Side-chain chemistry of a minibinder against an Idiomarina Hpt domain-containing protein

The target is an Hpt domain-containing protein from Idiomarina.

Target sequence: MNEMTDCLMNFQRGLRHCDGQVNIYQAVLKAFCEQYANRLCQHHSIASDGLYQELHALKGLSATIGAQSLSELTESAFKNWTSMSDDSRIKALDSIQFELSKVLDEIKEYLTQNN

Starting binder sequence: GGKIVRMPQEIRSVKDGIIRDNEAEIVAKVEGYDLFSNIVRVAKKYNLPGQIILQLYNKIKLAHDTGEESLPFEVEIDGVKVKAEAEIVPEDQQ

Predicted starting complex, target first:
Amino acid sequence: MNEMTDCLMNFQRGLRHCDGQVNIYQAVLKAFCEQYANRLCQHHSIASDGLYQELHALKGLSATIGAQSLSELTESAFKNWTSMSDDSRIKALDSIQFELSKVLDEIKEYLTQNN
Amino acid sequence: GGKIVRMPQEIRSVKDGIIRDNEAEIVAKVEGYDLFSNIVRVAKKYNLPGQIILQLYNKIKLAHDTGEESLPFEVEIDGVKVKAEAEIVPEDQQ
């Protein structure tokens, strides 16, 4: 039995969201990797509306492509954002960034295997 | 109820200077919202690249979440800027 130790992606669910269109799903996954190649807060202050809006986008995109755990982690930070201290926001972003990096690695492996 | 997002505008994609006229209509219901599925349908119809799909999703989702009635936005396809407009239409007002 071959168990994946980093199964953060549900590619079957993500493909289903793209109506089974493998070419479109793969194009979206490539674009996702390019969009999130850099840290989330690289160009935003921790309190900016831009970062808040990026968290909202990441929550939605993550669920759509099949990264449900990342979506839930991002939603938790998003829902509590206005009541969080700067230190708590930084820790939440670090946790999100760590999981996002693992999701990106799983996507890159998937795209290589399905080339 | 729900909201329908329309993009009644020509989207032109360019490869090596060739511009194709696109007519895009993005429909999204606010309740049980699945904007991404609607954008995938448009992307298939007009052969949009994945980067444009994500740009459309991000811009239209932002307009929807901020309550904008319409949001002009600009995407870049092969170095050519293409202007588009997302229109948020409440379904229960139709």

All structures and mutation effects described here come from computational prediction, and none is measured.

With K44T+G50V+L54Y+D65N in place, the binder is predicted to underperform the running best, the starting design, which is kept. Originally, binder K44 rests against target Q21 and I24, G50 grazes A27, V28 and A31, L54 sits among A31, F32 and L61, and D65 hydrogen-bonds to H56. The mutant cannot be placed reliably. Extra bulk at 50 and 54 may crowd this hydrophobic surface, but no single mutation can be blamed.

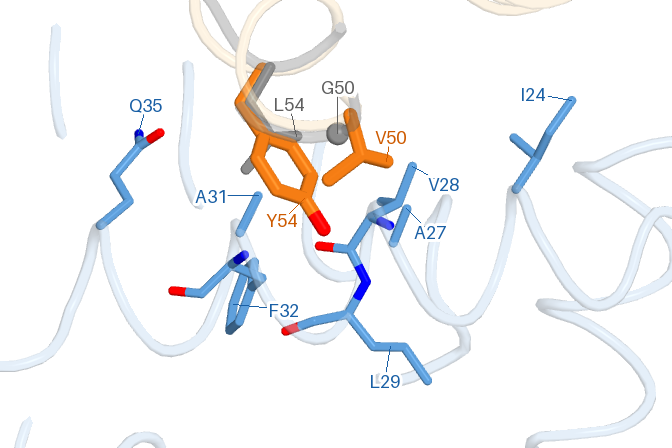
L54Y and G50V, overlaid on the earlier pose near target V28, A31 and F32, with old side chains gray, new ones orange and target residues blue. Throughout, dashed lines are the polar contacts of just the one model drawn; the discussion ignores those that don't recur across predictions.

The predicted effect of Y33F+L62W on binding is strongly favorable. Y33, in a binder loop, has no stable contact, whereas F33, lacking the hydroxyl, lies against target H17. On binder helix 2, L62 reaches only target Q53, while the broader tryptophan also covers H56. Either ring could supply the gain, and both carry forward.

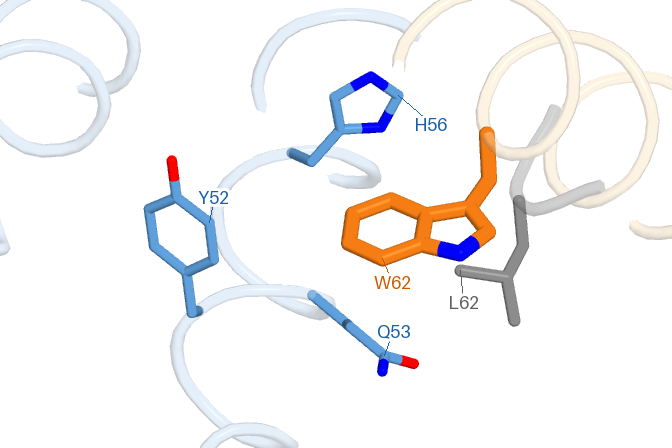
L62W beside target Y52, Q53 and H56.

With P72E in place, the target is predicted to be engaged better than by the running best, and the mutation is kept. Neither residue at this strand position contacts the target steadily, so the effect is presumably indirect. Elsewhere, binder S37 gains a hydrogen bond to the target H17 backbone, and K44 gains one to Q21. Binder Y57 trades target L61 for T64, and N58 loses L61.

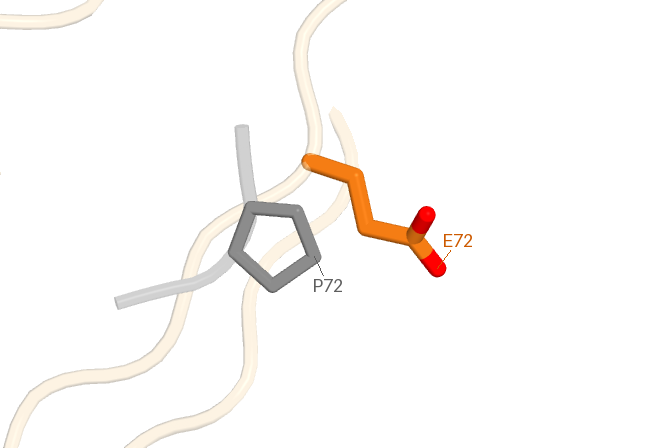
P72E, with no target residue near enough to draw.

Annotation for D65V: predicted to be strongly affinity-reducing, and not kept. Binder D65, on helix 2, both leans on target H56 and hydrogen-bonds to it. Valine's side chain cannot form that bond, which may be why the mutant has no dependable pose.

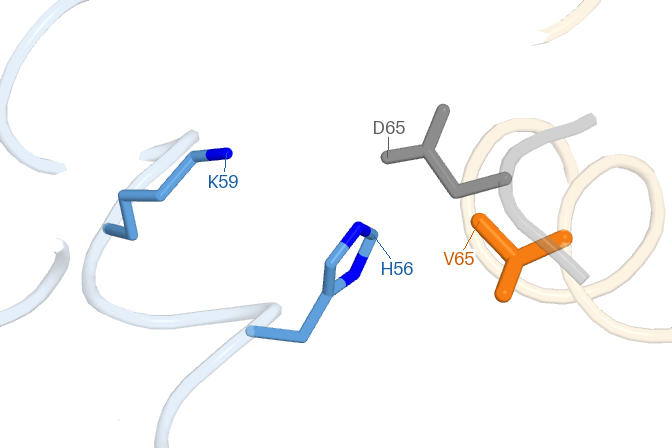
D65V near target H56 and K59.

The binder is changed by D65G. What follows for predicted binding is severe impairment, so D65 stays. Again the placement is uncertain. Glycine removes the side chain that meets target H56 and may also loosen the helix.

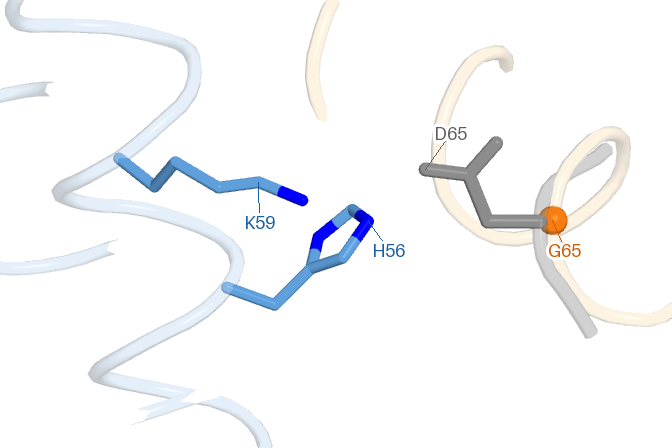
D65G, overlaid on the earlier pose near target H56 and K59.

Assessed with W62T, the binder falls far below the running best in the prediction, so W62 stays. Tryptophan covers target Q53 and H56, while threonine only brushes H56 and is probably too small for this surface. Binder S37 also loses its bond to target H17, and Y57 parts from T64.

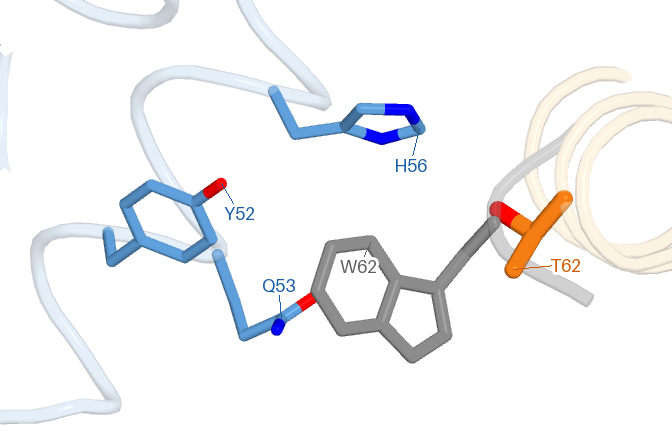
W62T beside target Y52, Q53 and H56.

With F33H+S37R+Q51N+K61R in place, the binder is predicted to roughly match the running best, which is retained. Binder F33 by now touches target H17, A63 and T64; histidine preserves these contacts and adds a hydrogen bond to H17. R37 lies against target H17 instead of bonding to its backbone, and binder R41 gains a salt bridge to target D19. The shorter N51 gives up the bond from Q51 to target E34 and most contact with A31. R61 bonds to the backbone of target H56, a residue K61 only grazes, but approaches the like charge of target K59. Gains and losses may cancel.

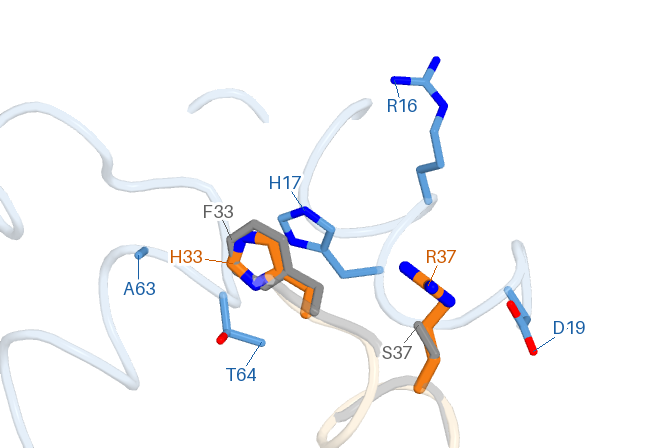
F33H and S37R near target H17, D19, A63 and T64.

The computed effect of F36Y+G50L+Y57L on binding is highly detrimental, and the mutant is dropped. In the running best, F36 on binder helix 1 nestles among target H17, C18, V28 and T64, while Y57 on helix 2 covers G60 and T64. With no reliable mutant pose, a buried hydroxyl at 36, crowding at 50 and the missing ring at 57 are all possible causes.

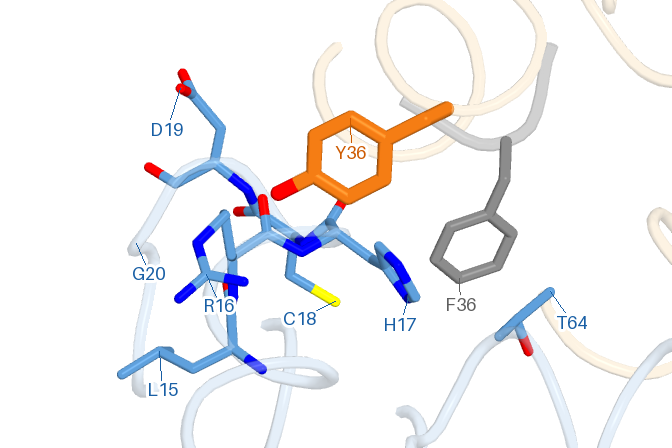
F36Y, overlaid on the earlier pose near target H17, C18 and T64.

With F33I+V40L+K61M in place, the modelled engagement of the target is far worse than by the running best, which stands. I33 loses the ring's contacts, L40 keeps target C18 but loses I24, and M61, like lysine, just skims H56. Binder S37 and K44 lose their hydrogen bonds, and F36 leaves target H17. Hydrophobicity alone seems insufficient here without the matching shape.

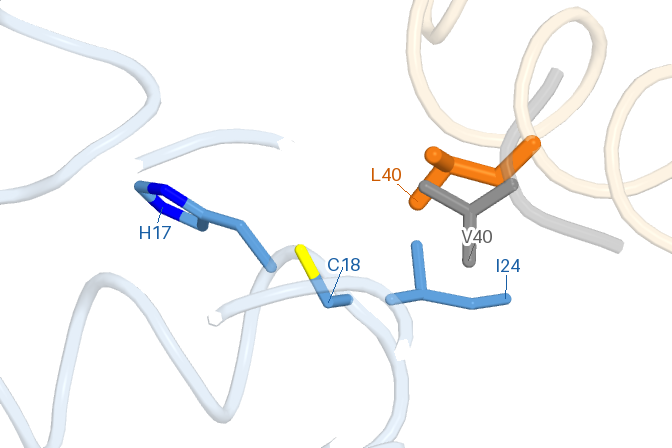
V40L beside target H17, C18 and I24.

Annotation for W62F+Q93E: predicted to be affinity-reducing, and not carried forward. F62 still meets target Q53 and H56, and binder loop position 93 has no lasting contact before or after. The contacts do not explain the decline.

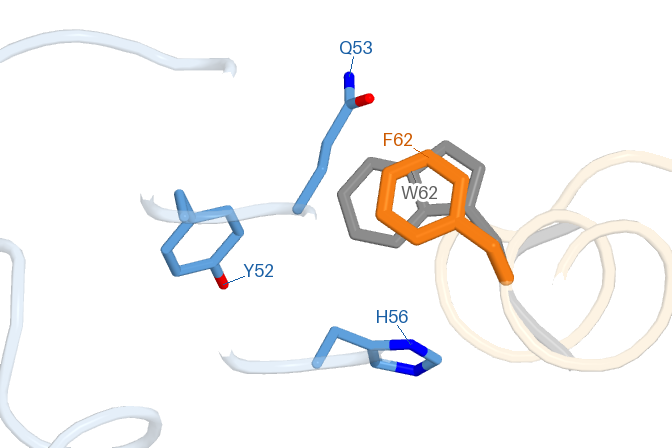
W62F beside target Y52, Q53 and H56.

The binder is changed by G50R+Q51E+K61N. The expected result for binding is severe impairment, and the mutant, which lacks a trustworthy pose, is set aside. Binder Q51 touches target A31 and bonds to E34, so glutamate could bring charge repulsion. Arginine may not fit where G50 faces target A27, V28 and A31, while K61 has little contact to lose.

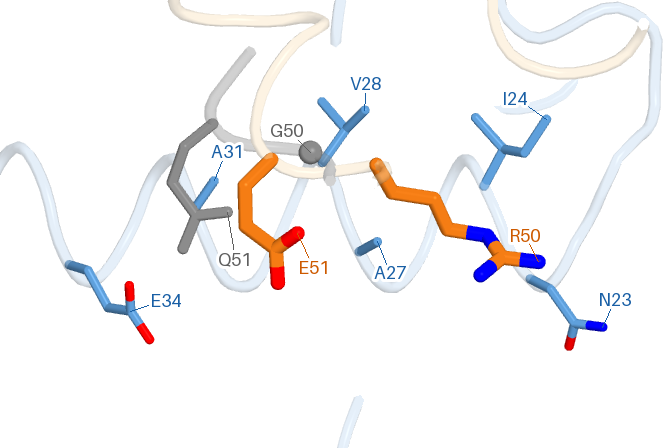
G50R and Q51E near target A27, V28, A31 and E34.

Assessed with F33S+F36V+D65Y, the binder is predicted to underperform the running best by a wide margin and is discarded. S33 loses its hold on the target, and V36 retains only target H17, giving up C18, V28 and T64. Y65 touches target H56 and F78, but hydrogen-bonds to Y52 in place of H56. These new contacts apparently cannot offset the losses.

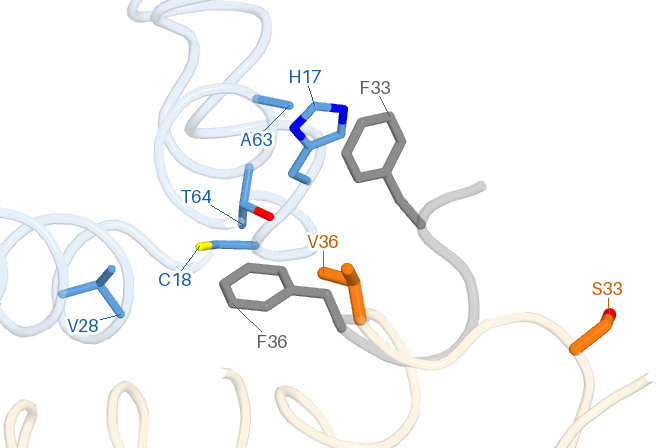
F36V and F33S near target H17, C18, V28 and T64.

With D65E in place, the binder is predicted to perform far below the running best, so aspartate remains. Glutamate keeps the charge, and also the packing and hydrogen bond with target H56. Yet binder F33 loses target T64, and binder S37 and K44 lose their hydrogen bonds. One extra methylene may shift the whole binder, suggesting that length matters here.

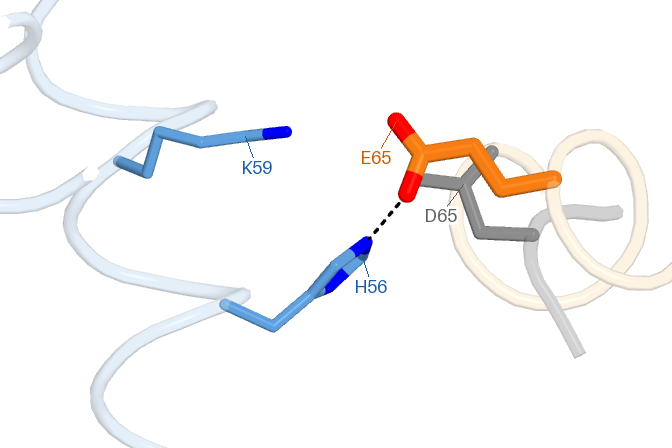
D65E near target H56 and K59.

The modelled effect of S37H+G50W on binding is strongly detrimental, and neither mutation is kept. H37 touches target D19 instead of bonding to the H17 backbone. W50 presses on target I24 and A27, but binder F36 loses target C18, Q51 loses A31 and I53 loses V28. The large ring plausibly wedges apart surfaces that glycine lets approach.

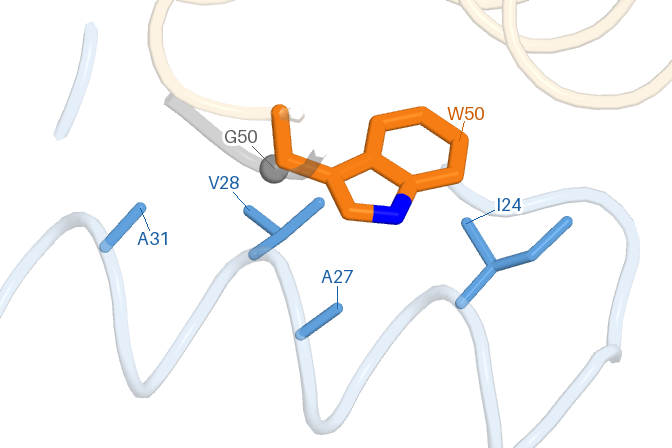
G50W beside target I24, A27, V28 and A31.

With K15E+E31D+W62F in place, the target is predicted to be engaged better than by the running best, and all three carry forward. Binder positions 15, in a strand, and 31, in a loop, make no stable target contact. F62 keeps target Q53 and H56, while S37 loses its bond to H17. The contacts leave the gain unexplained. Since W62F also appears in a poorer mutant, the accompanying mutations probably matter.

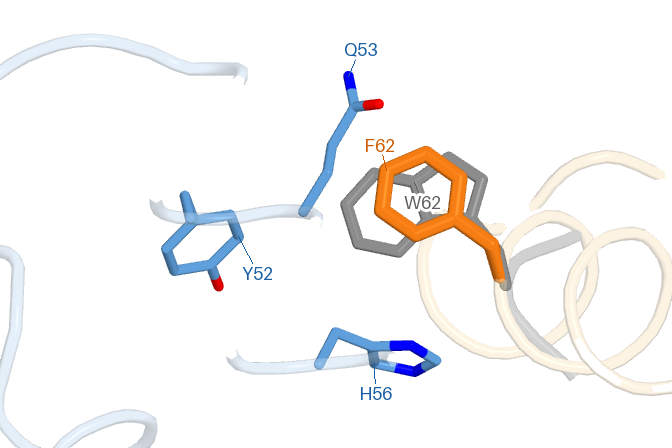
W62F with target Y52, Q53 and H56.

Annotation for F33N: strongly affinity-reducing in the prediction, so F33 stays. Asparagine holds none of the ring's contacts with target H17, A63 and T64. Binder L54 also loses target L61, and Y57 loses T64. This single mutation suggests that the ring helps seat the wider interface.

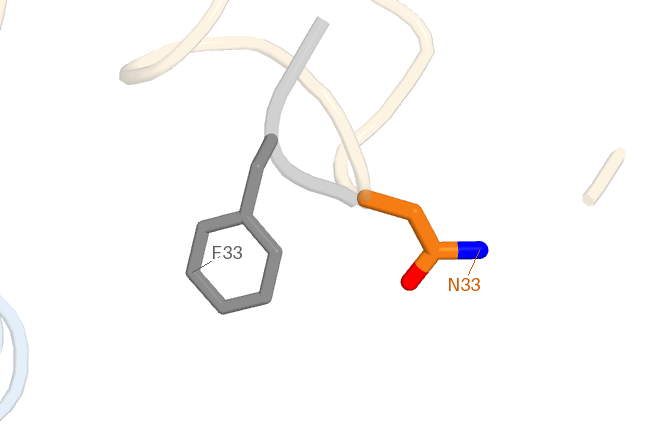
F33N, with the earlier binder overlaid on the new pose and no target residue near enough to draw.

The binder is changed by H64Y+T66N+G67N+E72A. What follows is a large computed impairment of binding, and the running best stands. None of these positions contacts the target steadily before or after, so contacts give no explanation. Changes around the end of helix 2 might disturb binder D65, or the loss of E72 might matter.

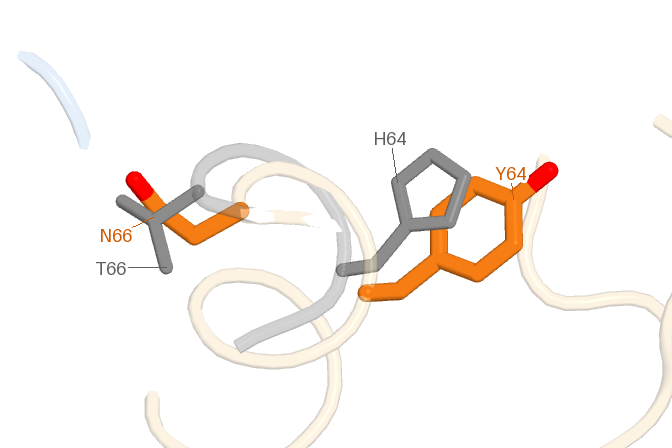
H64Y and T66N, with no target residue near enough to draw.

Assessed with F62E, the binder is expected to trail the running best badly and is not kept. Glutamate only skims target Q53 and H56, where the ring sits snugly, and binder Y57 loses target T64. Like threonine, it seems a poor substitute for an aromatic face.

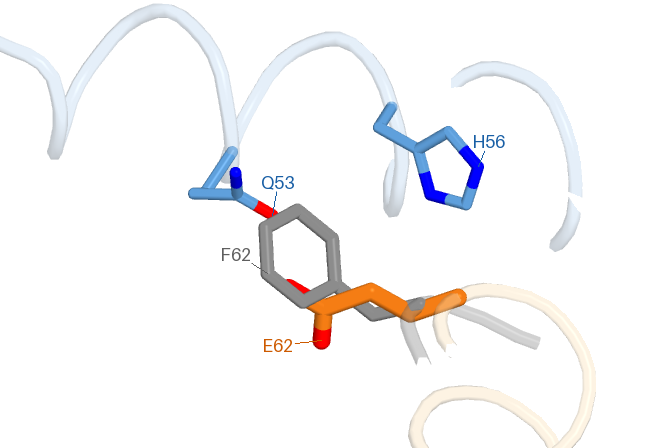
F62E near target Q53 and H56.

With E15K+S37R+F62W+I77A in place, the binder is predicted to outperform the running best and replaces it. Where S37 only grazes target H17, R37 lies against D19, and binder R41 forms a salt bridge with that aspartate. W62 adds target Y52 to Q53 and H56. Binder strand positions 15 and 77 have no stable contact. The salt bridge and the larger ring may both help, but neither is isolated.

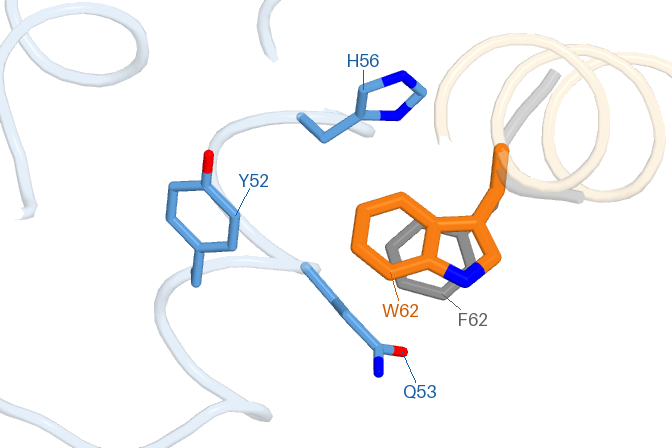
F62W beside target Y52, Q53 and H56.

This last mutant is the overall best, with predicted binding far better than the start, from which it differs by E31D+Y33F+S37R+L62W+P72E+I77A.

Final binder sequence: GGKIVRMPQEIRSVKDGIIRDNEAEIVAKVDGFDLFRNIVRVAKKYNLPGQIILQLYNKIKWAHDTGEESLEFEVEADGVKVKAEAEIVPEDQQ

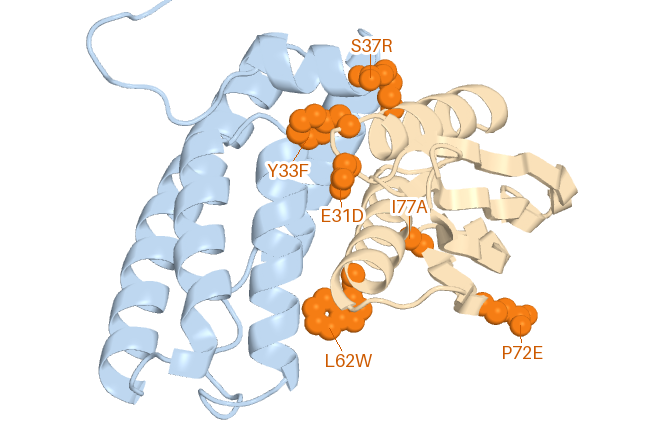
The final complex, with the target pale blue, the binder pale orange and side chains that differ from the start as orange spheres.

Against this target, the predictions favor a closely fitted hydrophobic face built from two helices and a loop. Binder F36, V40, I53, L54 and Y57 cover the target surface around C18, I24, V28, F32, G60, L61 and T64, flanked by binder K44 and Q51, although none of these is varied alone. Binder position 33 wants a ring against target H17, A63 and T64: phenylalanine, or perhaps histidine. Position 62 wants tryptophan or phenylalanine against target Q53 and H56, and position 65 wants aspartate, hydrogen-bonded to H56. Binder arginines near target D19 may help, though S37R also occurs in a neutral mutant. Away from the interface, glutamate is favored over proline at binder position 72.

The predictions disfavor giving up the ring at binder position 33 or 62, and replacing D65, even with glutamate. Every mutant that enlarges binder G50 or replaces F36 also fares worse, always alongside other mutations, so both are probably best left as they are.